# Shaping a minibinder for a FeoA family protein

The target is a FeoA family protein from Staphylococcus aureus.

Target sequence: HGGVIPRNNEYKEKYITTILNYEPGDIVTIKRVRDNTDLLIYLSSKDISIGNEVEILSKDEMNKVIIINRNDYVIIVSYENAINMFAEK

Starting binder: MTEREKKLLKKVRKLKKESGEEEKKAEAAGDKEKAKEFRLIKSAAEQMEIILTNLLYSAISVETVEKHYDKALAKFEKAKAQ

Predicted structure:
Amino acid sequence: HGGVIPRNNEYKEKYITTILNYEPGDIVTIKRVRDNTDLLIYLSSKDISIGNEVEILSKDEMNKVIIINRNDYVIIVSYENAINMFAEK
Amino acid sequence: MTEREKKLLKKVRKLKKESGEEEKKAEAAGDKEKAKEFRLIKSAAEQMEIILTNLLYSAISVETVEKHYDKALAKFEKAKAQ
């Protein structure tokens, strides 16, 4: 079955910002995790699921990691993983 | 490494070890919820240990790591007491 939905910019690409695009102090809700089984398992091991809030604590450009807070647990997330974690304020 | 940072690292490592021991105890008792609580505390301690030993201070201050250690310790003590 092919959809008959008309093409438009909203349909093609959602502007869902990754957690890397926020600043320290921002509290964001995880809305989407790009299909990656290892990433989903990793996030689950840190008690992070879609719909959960995290706080951006800092970004370390030299080491390519973002440090976040989840339920008072500090978590280090690589930039490689963070670019697959989409969130909204 | 400053004396403050050395002391914090020792505390974090102790919390990691003790949380791991409590996780194993809870697993052996069949208490999956308690085991999960200690596993998350252990994981947080591991993260703090990495921050302190890999010199991520430019990204996060020792004061902030101390605050998170205090929170993790409080969760540990609460879980152990129940």

All structures and effects on binding described here are computed, not measured.

## The middle of helix 2

Problem: What does Q47→D do in the binder's helix 2?

Solution: It is expected to enhance affinity greatly. Glutamine lay against target V74, I75 and I76, hydrogen-bonding to the I76 backbone. Aspartate keeps the I76 contacts and adds a salt bridge to target K46, which probably outweighs the loop contacts lost at binder L56 and A59. This design becomes the parent, the base for subsequent edits.

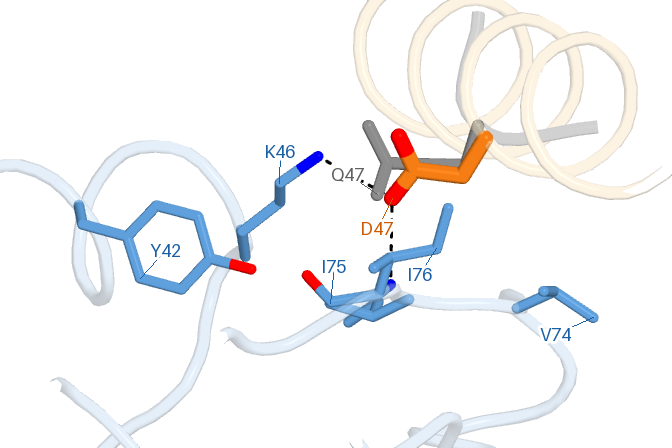
Q47→D near target K46 and I76, with the old side chain gray, the new one orange and target residues blue. Dashes in these pictures mark polar contacts in a single prediction; the text goes by what most predictions agree on, which may be fewer bonds.

Problem: How does D47→Y fare at the same binder position?

Solution: Predicted affinity decreases sharply, so aspartate stays. The variant cannot be placed reliably on the target. Tyrosine lacks the charge to pair with target K46 and may also be too bulky.

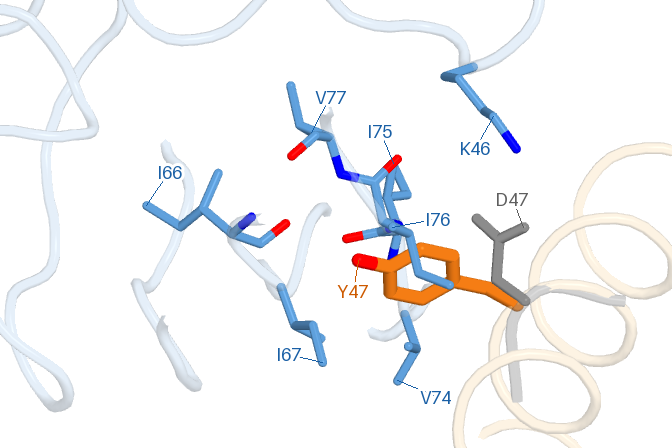
D47→Y overlaid on the parent's pose, near target K46, V74 and I76.

## Helix 2 and helix 3 around target Y73

Problem: What follows from pairing L40→W in helix 2 with K71→R in helix 3?

Solution: The pair is predicted to diminish binding severely and is dropped. Tryptophan keeps leucine's contacts with target K46, D47 and Y73 and adds S45, while arginine preserves the salt bridge to target D72. However, binder K36 loses its salt bridge to target D47, and binder R39 and K75 lose hydrogen bonds to the backbones of target S45 and N71. The large ring may displace these neighbors, though neither edit is tested alone.

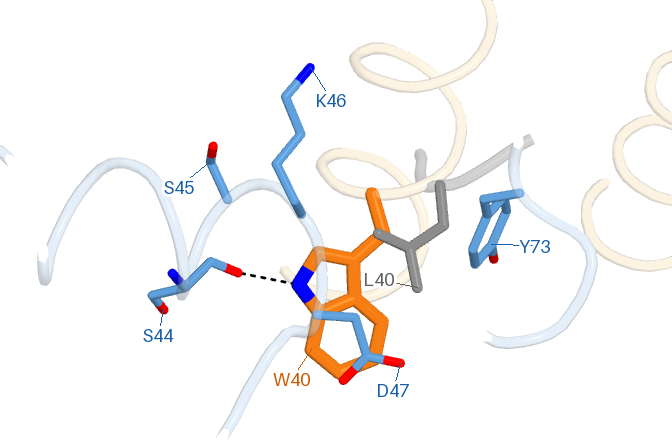
L40→W beside target S45, K46, D47 and Y73.

Problem: What happens with I41→A in helix 2?

Solution: Predicted affinity holds steady, and the parent stands. Either side chain only grazes target Y73, suggesting little is at stake, although binder A72 now meets that ring.

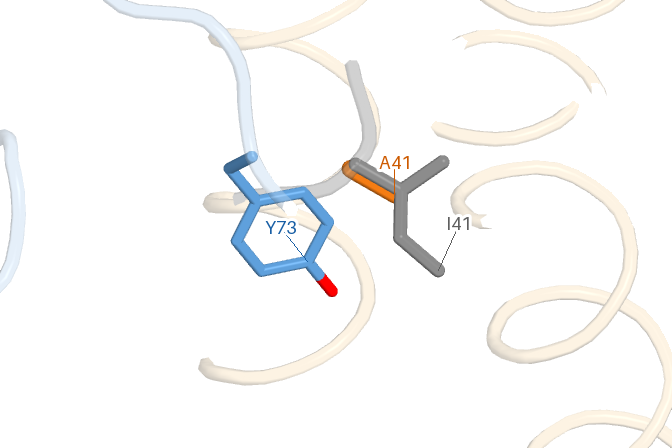
I41→A beside target Y73.

Problem: And A44→F, a turn farther along?

Solution: This is expected to reduce affinity greatly, so alanine remains. Alanine rests on target Y73, and phenylalanine also reaches K46 and I75. Despite some new contacts elsewhere, the polar links from binder K36 and R39 disappear, and binder L40 leaves Y73. The ring probably wedges the helix out of position.

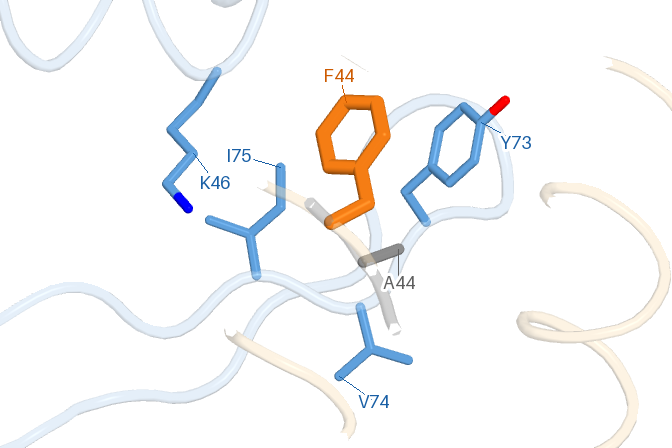
A44→F among target K46, Y73 and I75.

Problem: What is the effect of K75→V in helix 3?

Solution: Predicted affinity decreases, and lysine is retained. It lies along target D72 and Y73 and hydrogen-bonds to the N71 backbone. Valine merely brushes Y73, apparently lacking both the reach and the donor group.

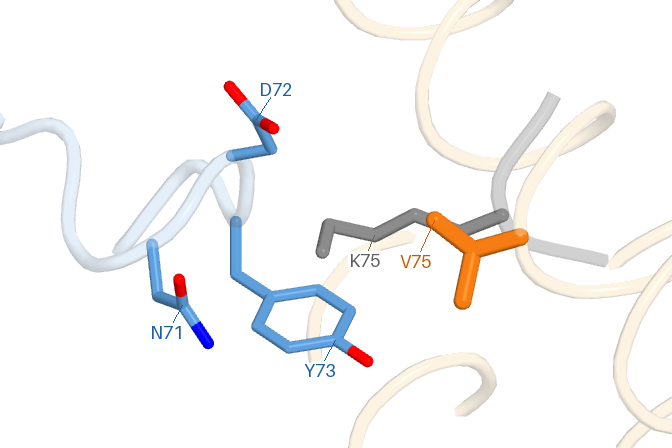
K75→V near target N71, D72 and Y73.

Problem: How does K75→N behave alongside E37→H in helix 2?

Solution: Together they are predicted to diminish binding sharply and are discarded. Binder position 37 skims target Y73 before and after. Asparagine loses lysine's bond to target N71 and only grazes D72 and Y73, although binder A59 regains a backbone bond to target S58. Short reach would fit the valine result too, but histidine may share the responsibility.

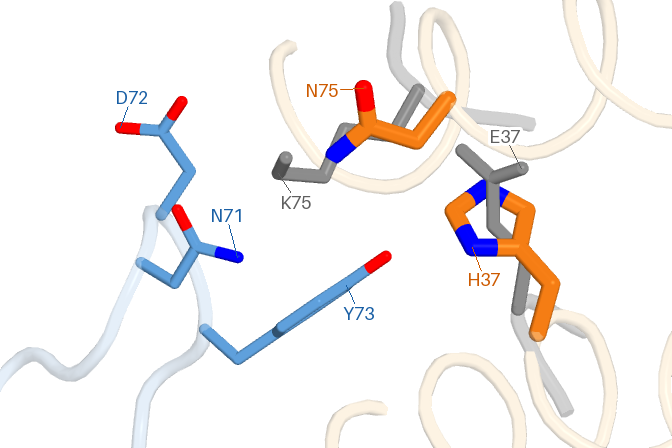
K75→N and E37→H near target N71, D72 and Y73.

## The loop and its flanking helices

Problem: What comes of L40→G in helix 2 with L55→D in the loop?

Solution: Predicted affinity decreases steeply, with no dependable pose, so both leucines stay. In the parent, L40 covers target K46, D47 and Y73, and L55 touches target N63. Glycine removes a packing side chain and can loosen a helix, while aspartate puts charge in place of a nonpolar group. Either could be responsible.

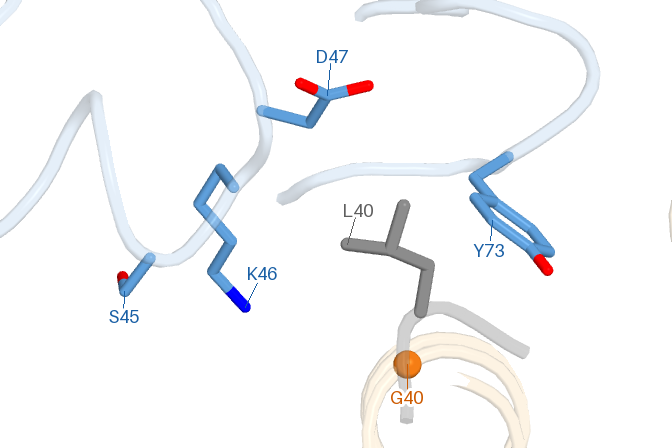
L40→G near target S45, K46, D47 and Y73.

Problem: What about I50→E in helix 2 with H68→F in helix 3?

Solution: The pair is predicted to boost binding and becomes the parent. Glutamate leans on target I76, as isoleucine did. Phenylalanine keeps histidine's contacts with target L57, N69 and V74 and extends to D72. A nonpolar ring plausibly suits L57 and V74, but the gain cannot be assigned to either edit.

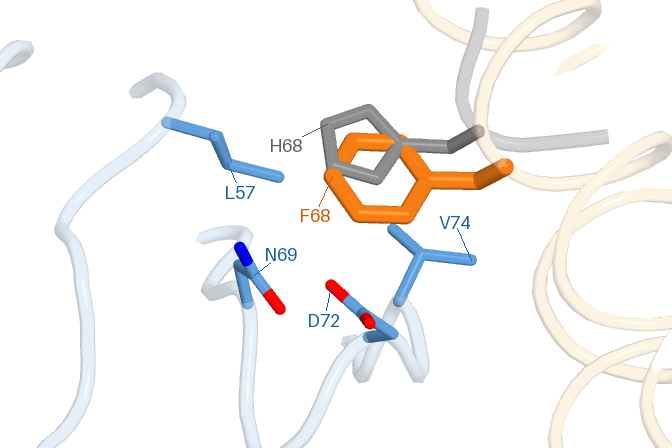
H68→F among target L57, N69, D72 and V74.

Problem: What do the adjacent helix 2 edits L40→F and I41→F do?

Solution: They are expected to reduce affinity and are not kept. F40 touches target S45 and D47 but gives up leucine's hold on K46 and Y73, while F41 settles against Y73. Binder K75 trades its Y73 contact for a salt bridge to target D72. The links from binder K36 and R39 break again, suggesting crowding by one or both rings.

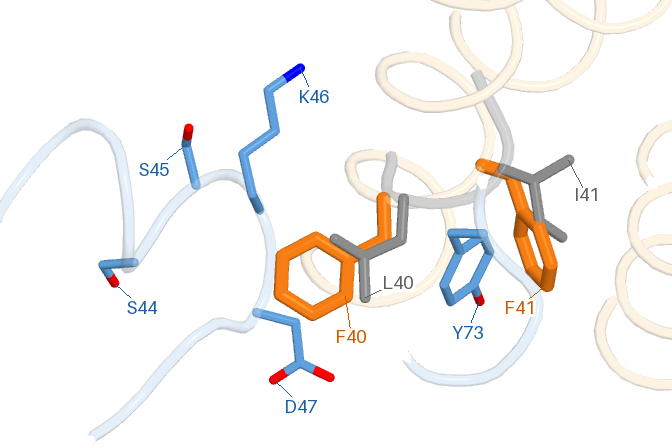
L40→F and I41→F near target S45, K46, D47 and Y73.

Problem: How does the loop respond to A59→N?

Solution: Predicted binding is essentially unchanged, as is the choice of parent. Alanine grazes target S58, and asparagine grazes S58 and K59. A new contact between binder Y57 and target M62 brings no evident benefit.

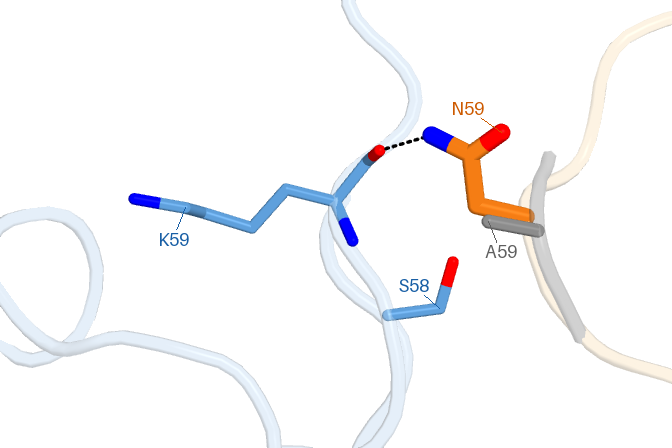
A59→N beside target S58 and K59.

## Along helix 2 and the loop

Problem: What does the binder edit D47→E do?

Solution: It is predicted to diminish binding drastically, leaving no trustworthy pose, so aspartate stays. Glutamate has the same charge but is a carbon longer. Since glutamine and tyrosine also fare worse, pairing with target K46 while bonding to the I76 backbone seems to require a short acid.

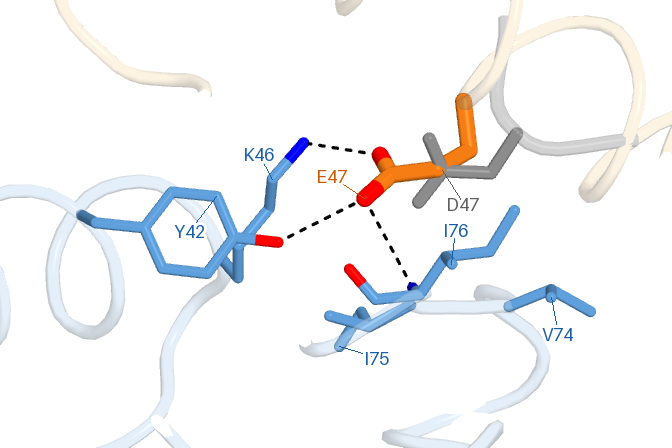
D47→E near target K46, V74 and I76.

Problem: How do E37→Q and I41→T fare together in helix 2?

Solution: Little change in affinity is expected, and the parent stands. Glutamine skims target Y73 as glutamate did, while threonine sits more firmly against it than isoleucine. Both positions appear peripheral.

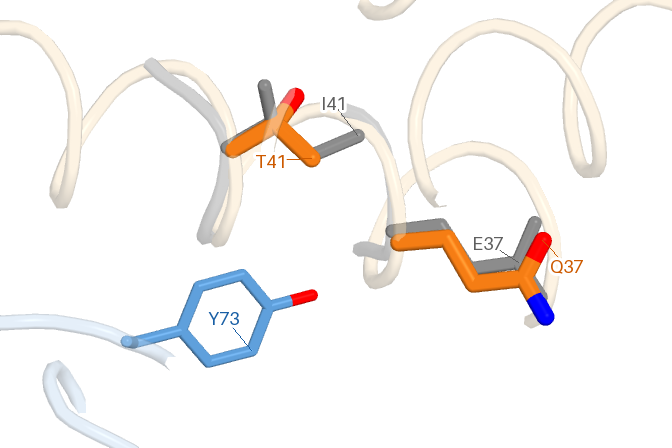
I41→T and E37→Q near target Y73.

Problem: What follows from I60→N in the loop?

Solution: Predicted affinity stays about level, and the edit is not adopted. Isoleucine nestles against target L57 and I67, whereas asparagine makes no lasting contact. The contacts do not explain why this loss costs so little.

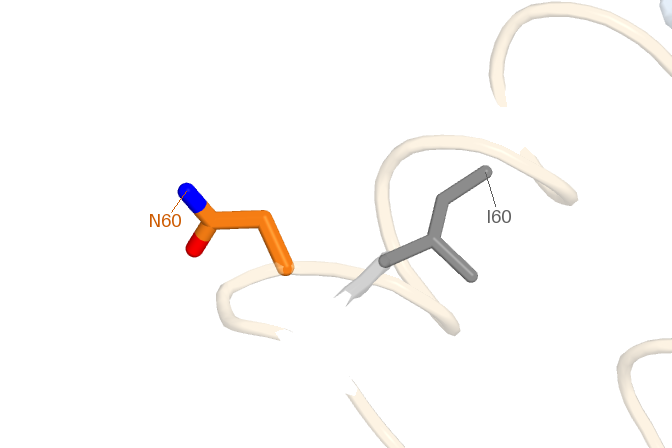
I60→N with the parent overlaid on the new pose and no target residue close enough to draw.

Problem: What about L52→I with T53→V in helix 2?

Solution: No appreciable effect on binding is predicted, and neither is carried forward. Neither position consistently touches the target before or after, which probably explains the indifference.

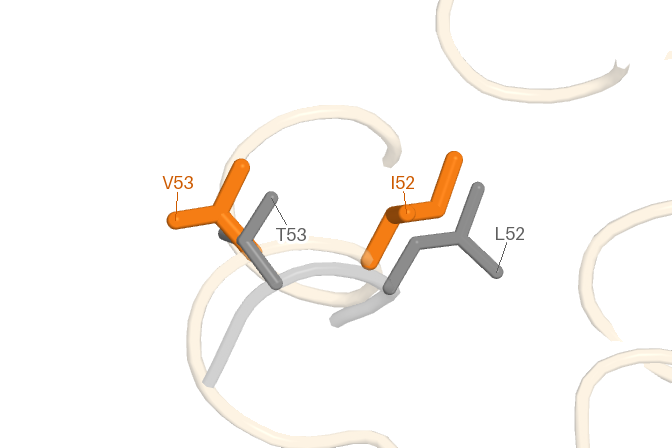
L52→I and T53→V, with no target residue near enough to show.

Problem: What is the effect of A44→R in helix 2?

Solution: A large decrease in affinity is predicted, so alanine stays. Arginine keeps the contact with target Y73 and hydrogen-bonds to the K46 backbone, and binder F68 also reaches Y73. Yet the links from binder K36 and R39 break, and binder M48 leaves target V74. As with phenylalanine, size is the likely trouble.

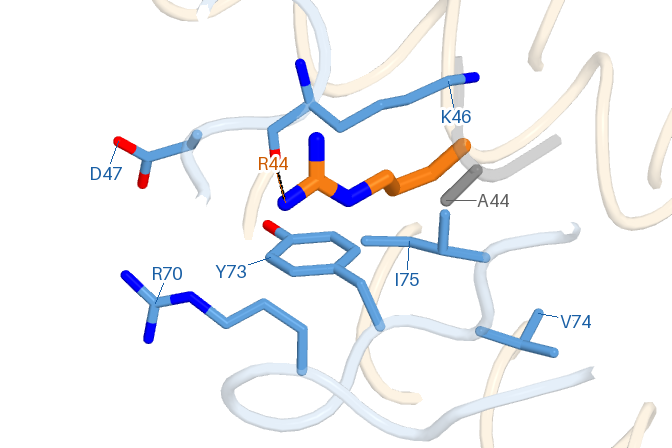
A44→R among target K46, D47, Y73 and V74.

## The whole interface

The best design carries Q47→D, I50→E and H68→F, and is expected to enhance affinity greatly over the start.

Final binder: MTEREKKLLKKVRKLKKESGEEEKKAEAAGDKEKAKEFRLIKSAAEDMEEILTNLLYSAISVETVEKFYDKALAKFEKAKAQ

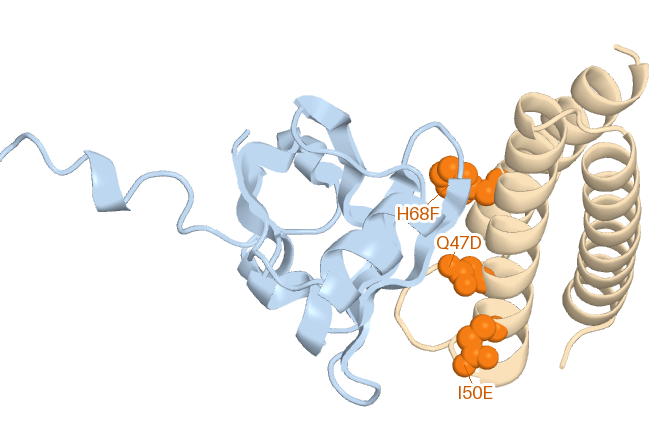
The final complex, with the target pale blue, the binder pale orange and the altered side chains as orange spheres.

The predictions favor a short acid at binder position 47, engaging target K46 and the I76 backbone. They favor small alanine at binder 44 against target Y73, and long lysine at binder 75 reaching target N71. Leucine at binder 40 looks preferable, though it is only replaced in combination. Binder E50 and F68 are favored as a pair, while binder M48, I51 and L55 cover the target's nonpolar strand residues V74, I67, I76 and V65.

Binder positions 41, 52, 53, 59 and 60 tolerate some substitution, as does glutamine at 37. The predictions argue against lengthening residue 47, shortening 75, or adding bulk at 44 and probably 40. Bulk there repeatedly coincides with losing the links from binder K36 and R39 to target D47 and S45, even when the larger side chain makes new contacts of its own.